Scientist: This site on Cyclin T2 mixes oily side chains with charged and polar ones, so a binder must cover the former without stranding the latter.

The target is: MASGRGASSRWFFTREQLENTPSRRCGVEADEELSHRQQAANLIQDMGQRLNVSQLTINTAIVYMHRFYMHHSFTKFNRNIISPTALFLAAKVEEQARKLEHVIKVAHACLHPLEPLLDTKCDAYLQQTQELVLLETIMLQTLGFEITIEHPHTDVVKCTQLVRGKNTILKSHCLQDLWCSDSLP

The starting two-helix minibinder is: MKSLEELLEINDEFTYEIIKFLKKFRRAKKSSSGSSGKRSIEEMEKELEEMKKAFEFFIKQLINQ

Folding the sequences together gives this model.
């Protein structure tokens, strides 16, 4: 697959396309899909803060997540492992790499705050580790290997403010910039 | 006989090389608007396609174990 076109042209979507995602075709209602996207982005934000990565890295991961779910359904790819996968990849891309063990532990802590810390010797940890590695590969393929996300300075500041406030919807400059201004909560 | 630790190391090495190349490729595209840079870009595009094929082969091996 040639990647000769600019990243933004592949990732502009009409409103009709946004209303006919793979999740919608699998029976997920529009408000349910939005809720899944909000929860996935919130998880990325929480993990990124605990991993002490930049807001730029967090925003890149959120764009990866939104782009991933333009090609895959929430019914087939669990957001609770896709979000850590997106953050793990974005951290490497933005030169703030974190060890996979740390990412998985932080994800577990975010998802299960009242439970014991994840035991890295248990089968559940091993299975999550294997699945995340596979999903990172699938994510790169889904993104078409277009991993550098352009975040204009003004839009990065706006995304940071929206995510840190009570608004849980991250505006993705590359995905929803033209169509999301009226969808701010 | 691949252990989980070996799989993780192989995946990290593959992923890092791909990321490093993709960044170099993007910088080359931005800085080479002149005609002399187009041959270098074409060579890098060919190398990227080879890396994608190797990556797809790795994925197939991973799925088929």
């Amino acid at each position: 697959m040639a990647s000769g076109r600019g990243a933004s042209s592949r990732w502009f979507f009409t409103r009709e396309q946004l209303e006919n995602t793979p999740s919608r075709r699998c029976g997920v209602e529009a408000d349910e899909e939005l809720s899944h996207r909000q929860q996935a982005a919130n998880l990325i934000q929480d993990m990124g803060q605990r991993l002490n990565v930049s807001q730029l890295t967090i925003n890149t991961a959120i764009v990866y997540m939104h782009r991933f779910y333009m090609h895959h359904s929430f019914t087939k790819f669990n957001r609770n492992i896709i979000s850590p996968t997106a953050l793990f990849l974005a951290a490497k891309v933005e030169e703030q790499a974190r060890k996979l063990e740390h990412v998985i532990k932080v994800a577990h802590a975010c998802l299960h705050p009242l439970e014991p810390l994840l035991d890295t010797k248990c089968d559940a940890y091993l299975q999550q580790t294997q699945e995340l590695v596979l999903l990172e590969t699938i994510m790169l393929q889904t993104l078409g290997f277009e991993i550098t996300i352009e975040h204009p300075h003004t839009d990065v500041v706006k995304c940071t403010q929206l995510v840190r406030g009570k608004n849980t919807i991250l505006k993705s400059h590359c995905l929803q910039d033209l169509w999301c201004s009226d969808s701010l909560p | 006989m691949k252990s989980l630790e070996e799989l993780l190391e192989i995946n990290d090495e593959f992923t890092y090389e791909i990321i490093k190349f993709l960044k170099k490729f993007r910088r080359a595209k931005k800085s080479s608007s002149g005609s002399s840079g187009k041959r270098s870009i074409e060579e890098m595009e060919k190398e990227l396609e080879e890396m994608k094929k190797a990556f797809e082969f790795f994925i197939k091996q991973l799925i088929n174990q």

Colleague: Nothing here is measured; every structure and binding effect is computed.

Scientist: Would the binder be predicted to bind better or worse after T15Q?

Colleague: Worse, the model suggests. Binder Thr15 rests against target Lys92, whereas the longer Gln hydrogen-bonds to target Glu136. The binder loses Asn11's hydrogen bond to Glu136 and Asp12's salt bridge to Lys92, so the new bond may merely displace existing ones.

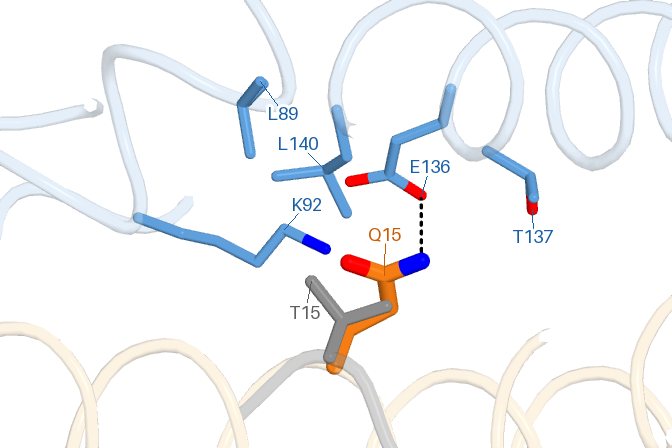
T15Q beside target Lys92 and Glu136, with the old side chain gray, the new orange and target residues blue. In every panel, a dashed line is a polar contact in that particular model; a bond that most other predictions lack is treated as absent in the text.

Scientist: Is E49R+I59V bad news for predicted binding?

Colleague: Neither good nor bad, by prediction. Binder position 49 makes no lasting contact with either charge, and Val59, one carbon smaller than Ile, still meets target Thr137. The starting design stays.

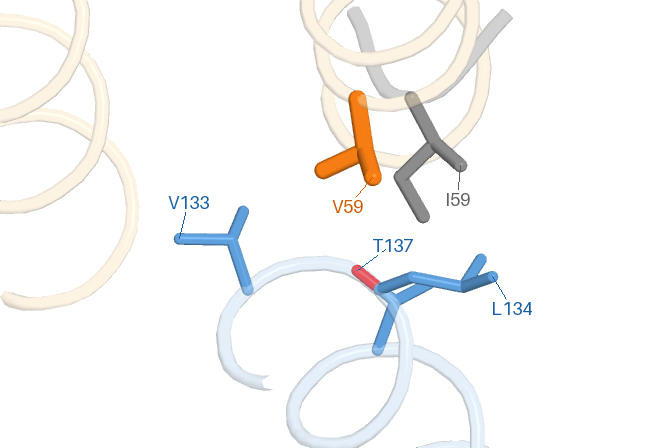
I59V near target Val133, Leu134 and Thr137.

Scientist: Would I18V+K29D+F55R be expected to raise or lower binding?

Colleague: Lower it, the model predicts. Binder Ile18 and Phe55 both cover target Phe145, and both replacements leave it, though other binder residues move in. Arg55 gains a salt bridge to target Glu136 and a hydrogen bond to Thr137, perhaps poor compensation for that oily packing. Position 29 stays off the interface, and no edit can be blamed alone.

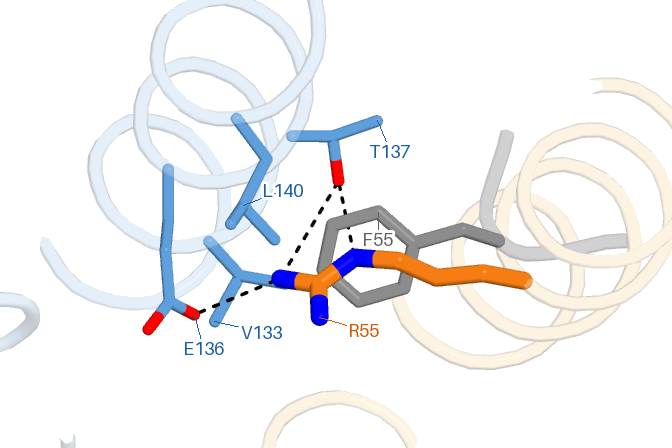
F55R among target Glu136, Thr137 and Leu140.

Scientist: Is the F25M mutant better, worse or the same?

Colleague: The same, as modelled. Neither Phe nor Met at binder position 25 holds a steady contact, so we keep Phe.

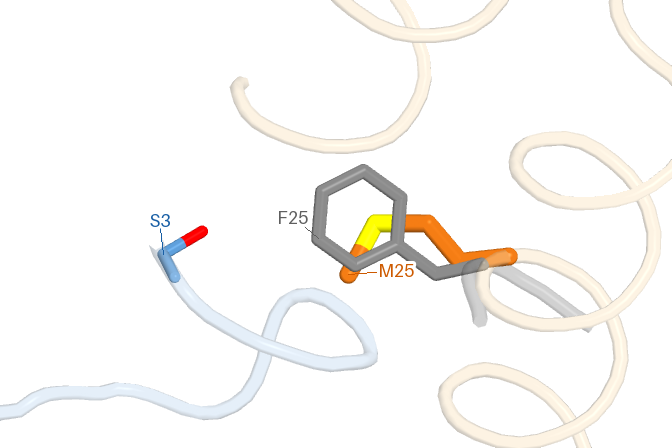
F25M with target Ser3.

Scientist: Where does L8I land relative to the best design so far?

Colleague: Above it in predicted binding, so it is carried forward. Binder Leu8 touches target Thr129 and Val133, while Ile keeps only Thr129. However, binder Leu7 now reaches target Gln130 and Val133, and binder Leu4 reaches Tyr125. Branching nearer the backbone may reseat this end of the first helix. The gain comes despite losing binder Asp12's salt bridge.

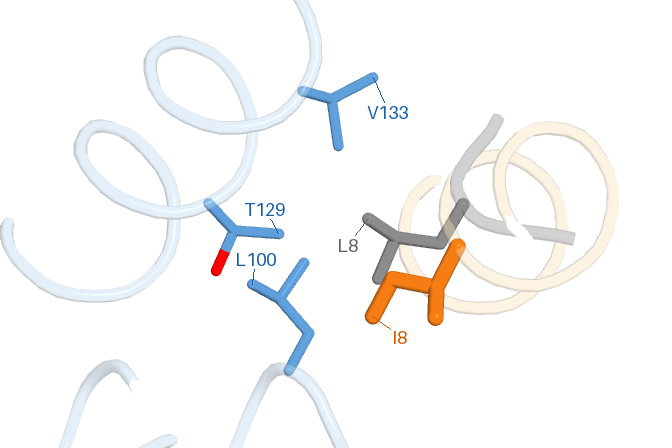
L8I near target Leu100, Thr129 and Val133.

Scientist: How would L7P+I8V change the interaction?

Colleague: It is predicted to weaken it. Both binder positions lose their contacts, and binder Leu4 leaves target Tyr125, Leu126 and Thr129. Proline lacks the backbone hydrogen a helix uses, and Val has less reach than Ile; either could loosen this end.

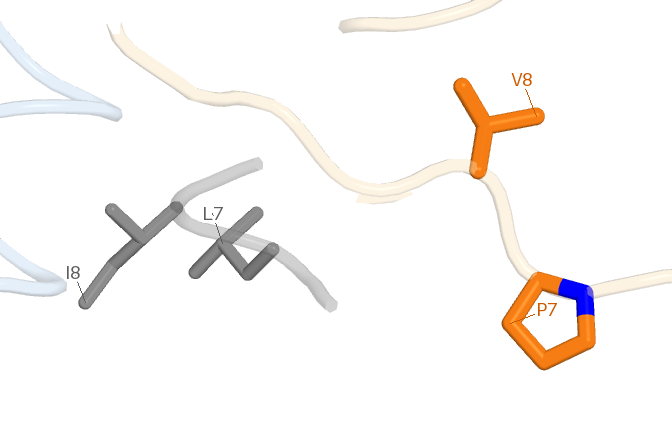
L7P+I8V, with no target residue close enough to draw.

Scientist: Better or worse after K2Y+L62I?

Colleague: Better, in the model, and both edits stay. Binder position 2, in a loop, has no steady contact before or after. Binder Leu62 lies against target Leu134, while Ile only grazes Val133. These contacts don't explain the gain.

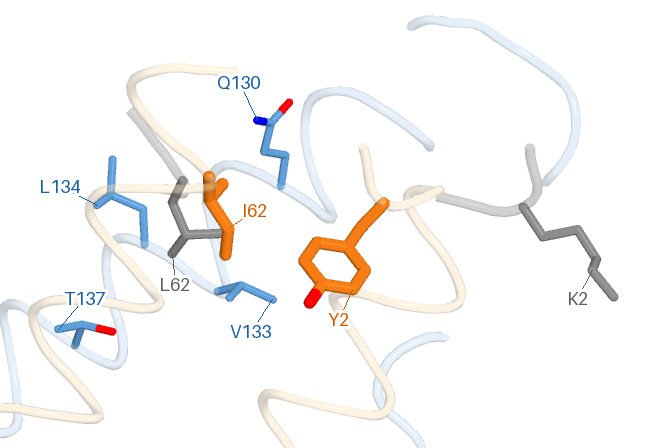
K2Y+L62I, with target Gln130, Val133, Leu134 and Thr137.

Scientist: Is L4A+L22V+K23F bad news?

Colleague: Yes, predicted binding falls sharply, and no reliable placement emerges. In the best design so far, binder Leu4 covers target Leu126 and Thr129, and binder Leu22 covers Phe145 and Ile147. Binder Lys23 hydrogen-bonds to target Val93's backbone and pairs with Glu95. Shrinking both leucines and removing that amine plausibly undoes several anchors at once.

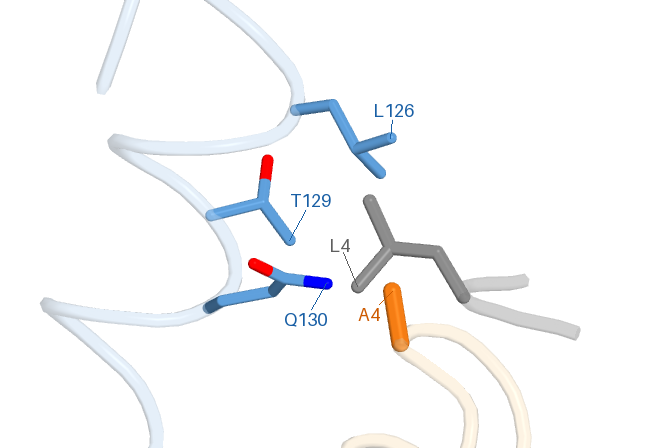
L4A beside target Leu126, Thr129 and Gln130.

Scientist: Would L4M+E56Q+I59F be predicted to raise or lower binding?

Colleague: Lower it, by prediction. Binder Met4 keeps target Thr129 but loses Leu126, and binder position 56 only brushes target Gln141 either way. Binder Phe59 adds target Val133 to its Thr137 contact. The lost leucine packing or the ring's bulk could be responsible.

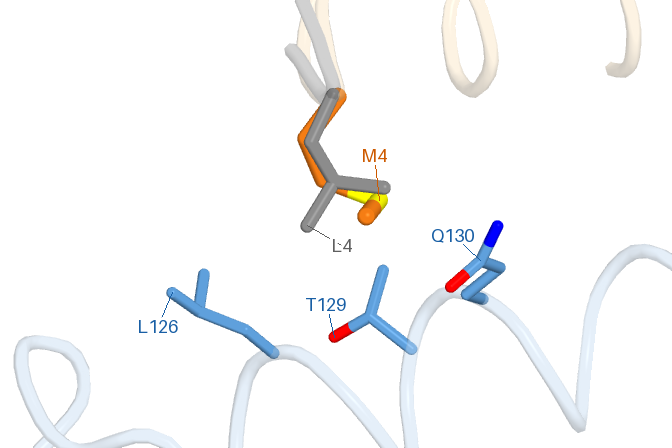
L4M beside target Leu126, Thr129 and Gln130.

Scientist: Is the E47K mutant better, worse or the same?

Colleague: Computed binding is about the same, so Glu stays. Binder position 47 has no steady target contact, which probably makes the charge reversal harmless.

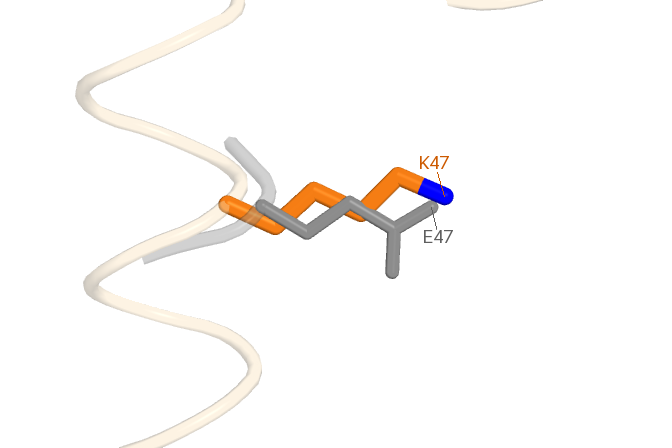
E47K, with no target residue near enough to draw.

Scientist: Where does T15S+L22I+I59A land?

Colleague: Below the best design so far, in the predictions. Each replacement keeps its target partners: Ser15 hydrogen-bonds to Lys92, Ile22 meets Phe145 and Ile147, and Ala59 meets Thr137. Elsewhere, binder Asn11 loses target Glu136 and binder Leu4 loses Thr129. The fit may shift subtly, but the cause is unclear.

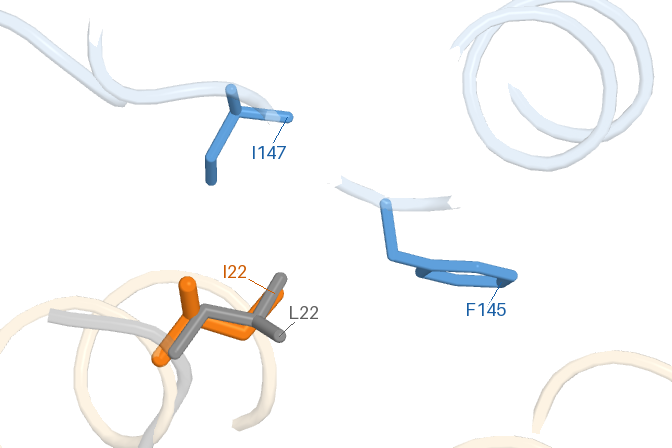
L22I against target Phe145 and Ile147.

Scientist: How would K23R+K29R+I59E change the interaction?

Colleague: It is expected to weaken it. Binder Arg23 preserves Lys's bonds to target Val93 and Glu95, and position 29 remains out of contact. Binder Glu59 trades packing on target Thr137 for a hydrogen bond to Gln141, while binder Ile19 loses target Ile147. A charge may suit position 59 poorly, though this mutant doesn't isolate it.

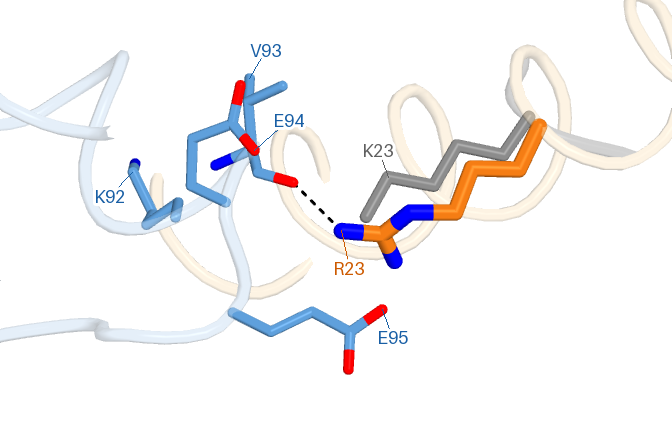
K23R near target Val93 and Glu95.

Scientist: Better or worse after I19V+F55L+I59A?

Colleague: Far better, the model predicts, and all three are carried forward. Binder Val19 retains target Lys92, Val93 and Ile147. Binder Leu55 keeps target Thr137 and exchanges Leu140 for Phe145, while Ala59 only skims Leu134 and Thr137. Binder Ile8 gains target Gln130 and Val133, and binder Glu5 gains Leu126, although binder Asn11 loses its contacts. Smaller nonpolar side chains may let the helices settle more snugly. No single edit earns the credit, and Ala59 also appears in a mutant predicted to bind worse.

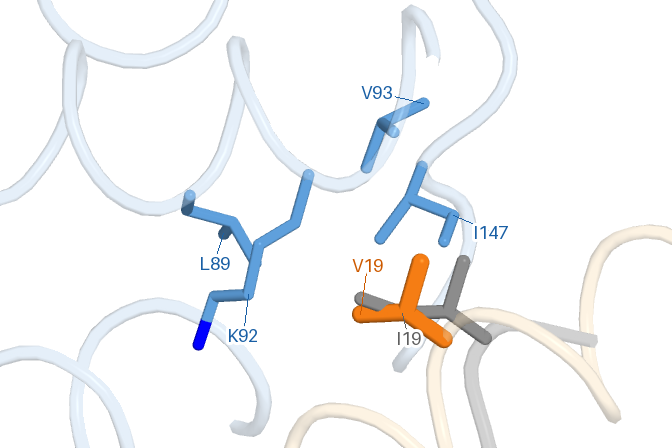
I19V among target Leu89, Lys92, Val93 and Ile147.

Scientist: Is Y16L bad news?

Colleague: Neither good nor bad, in the model. Leu, like binder Tyr16, lies against target Lys92, though binder Val19 loses that contact. The aromatic ring seems dispensable, but Tyr stays.

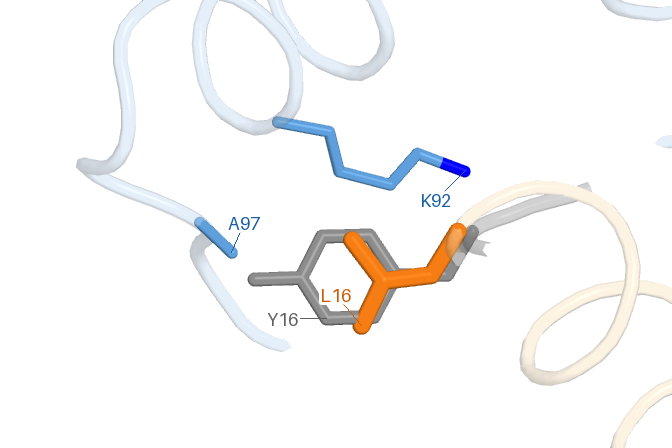
Y16L near target Lys92 and Ala97.

Scientist: Would K30I be expected to raise or lower binding?

Colleague: Neither; predicted binding is about level, so Lys stays. Binder Lys30 forms a salt bridge with target Glu150, and Ile makes no steady contact. That bridge may add little because binder Arg26 also pairs with Glu150.

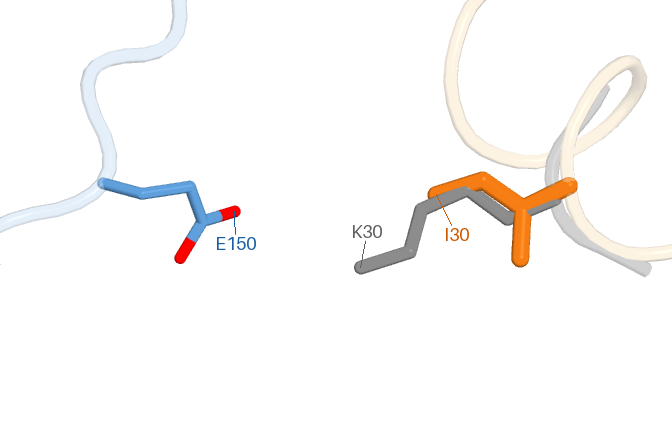
K30I near target Glu150.

Scientist: Which design is best overall?

Colleague: The one carrying K2Y+L8I+I19V+F55L+I59A+L62I, with a confidently modelled interface and far better predicted binding than the start.

Its sequence is: MYSLEELIEINDEFTYEIVKFLKKFRRAKKSSSGSSGKRSIEEMEKELEEMKKALEFFAKQIINQ

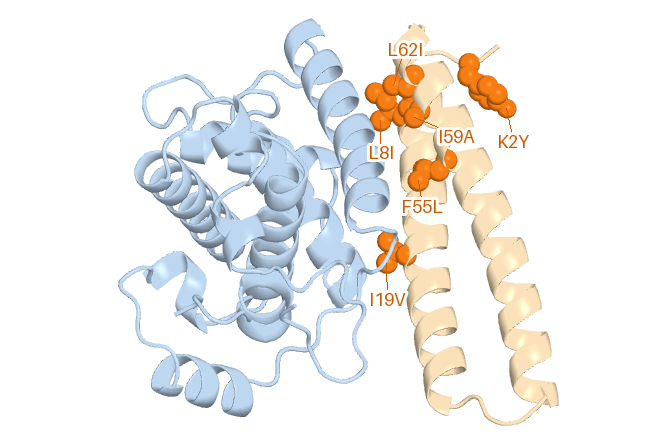
The final complex, with the target pale blue, the binder pale orange and changed side chains as orange spheres.

Scientist: So what does this target want from a binder?

Colleague: The predictions favor well-fitted nonpolar side chains along both helices. Binder Leu4 and Ile8 cover the target helix running from Leu126 to Val133, and binder Ile62 and Ile63 meet Leu134. Binder Ile18, Val19, Leu22 and Leu55 cover the patch formed by target Val93, Phe145 and Ile147. Modest size at binder positions 19, 55 and 59 is favored as a combination.

Among polar residues, the favored design keeps Thr15 beside target Glu136, Lys23 at target Val93's backbone and Glu95, and Arg26 at target Glu150. Binder positions 16, 25, 30, 47 and 49 appear tolerant of the changes tried.

The predictions disfavor Gln15. With less certainty, since the edits come in groups, they argue against proline at 7, charges at 55 or 59, and stripping Leu4, Leu22 and Lys23 together. An added hydrogen bond or salt bridge is no guarantee of better predicted binding here, especially when it costs nonpolar packing.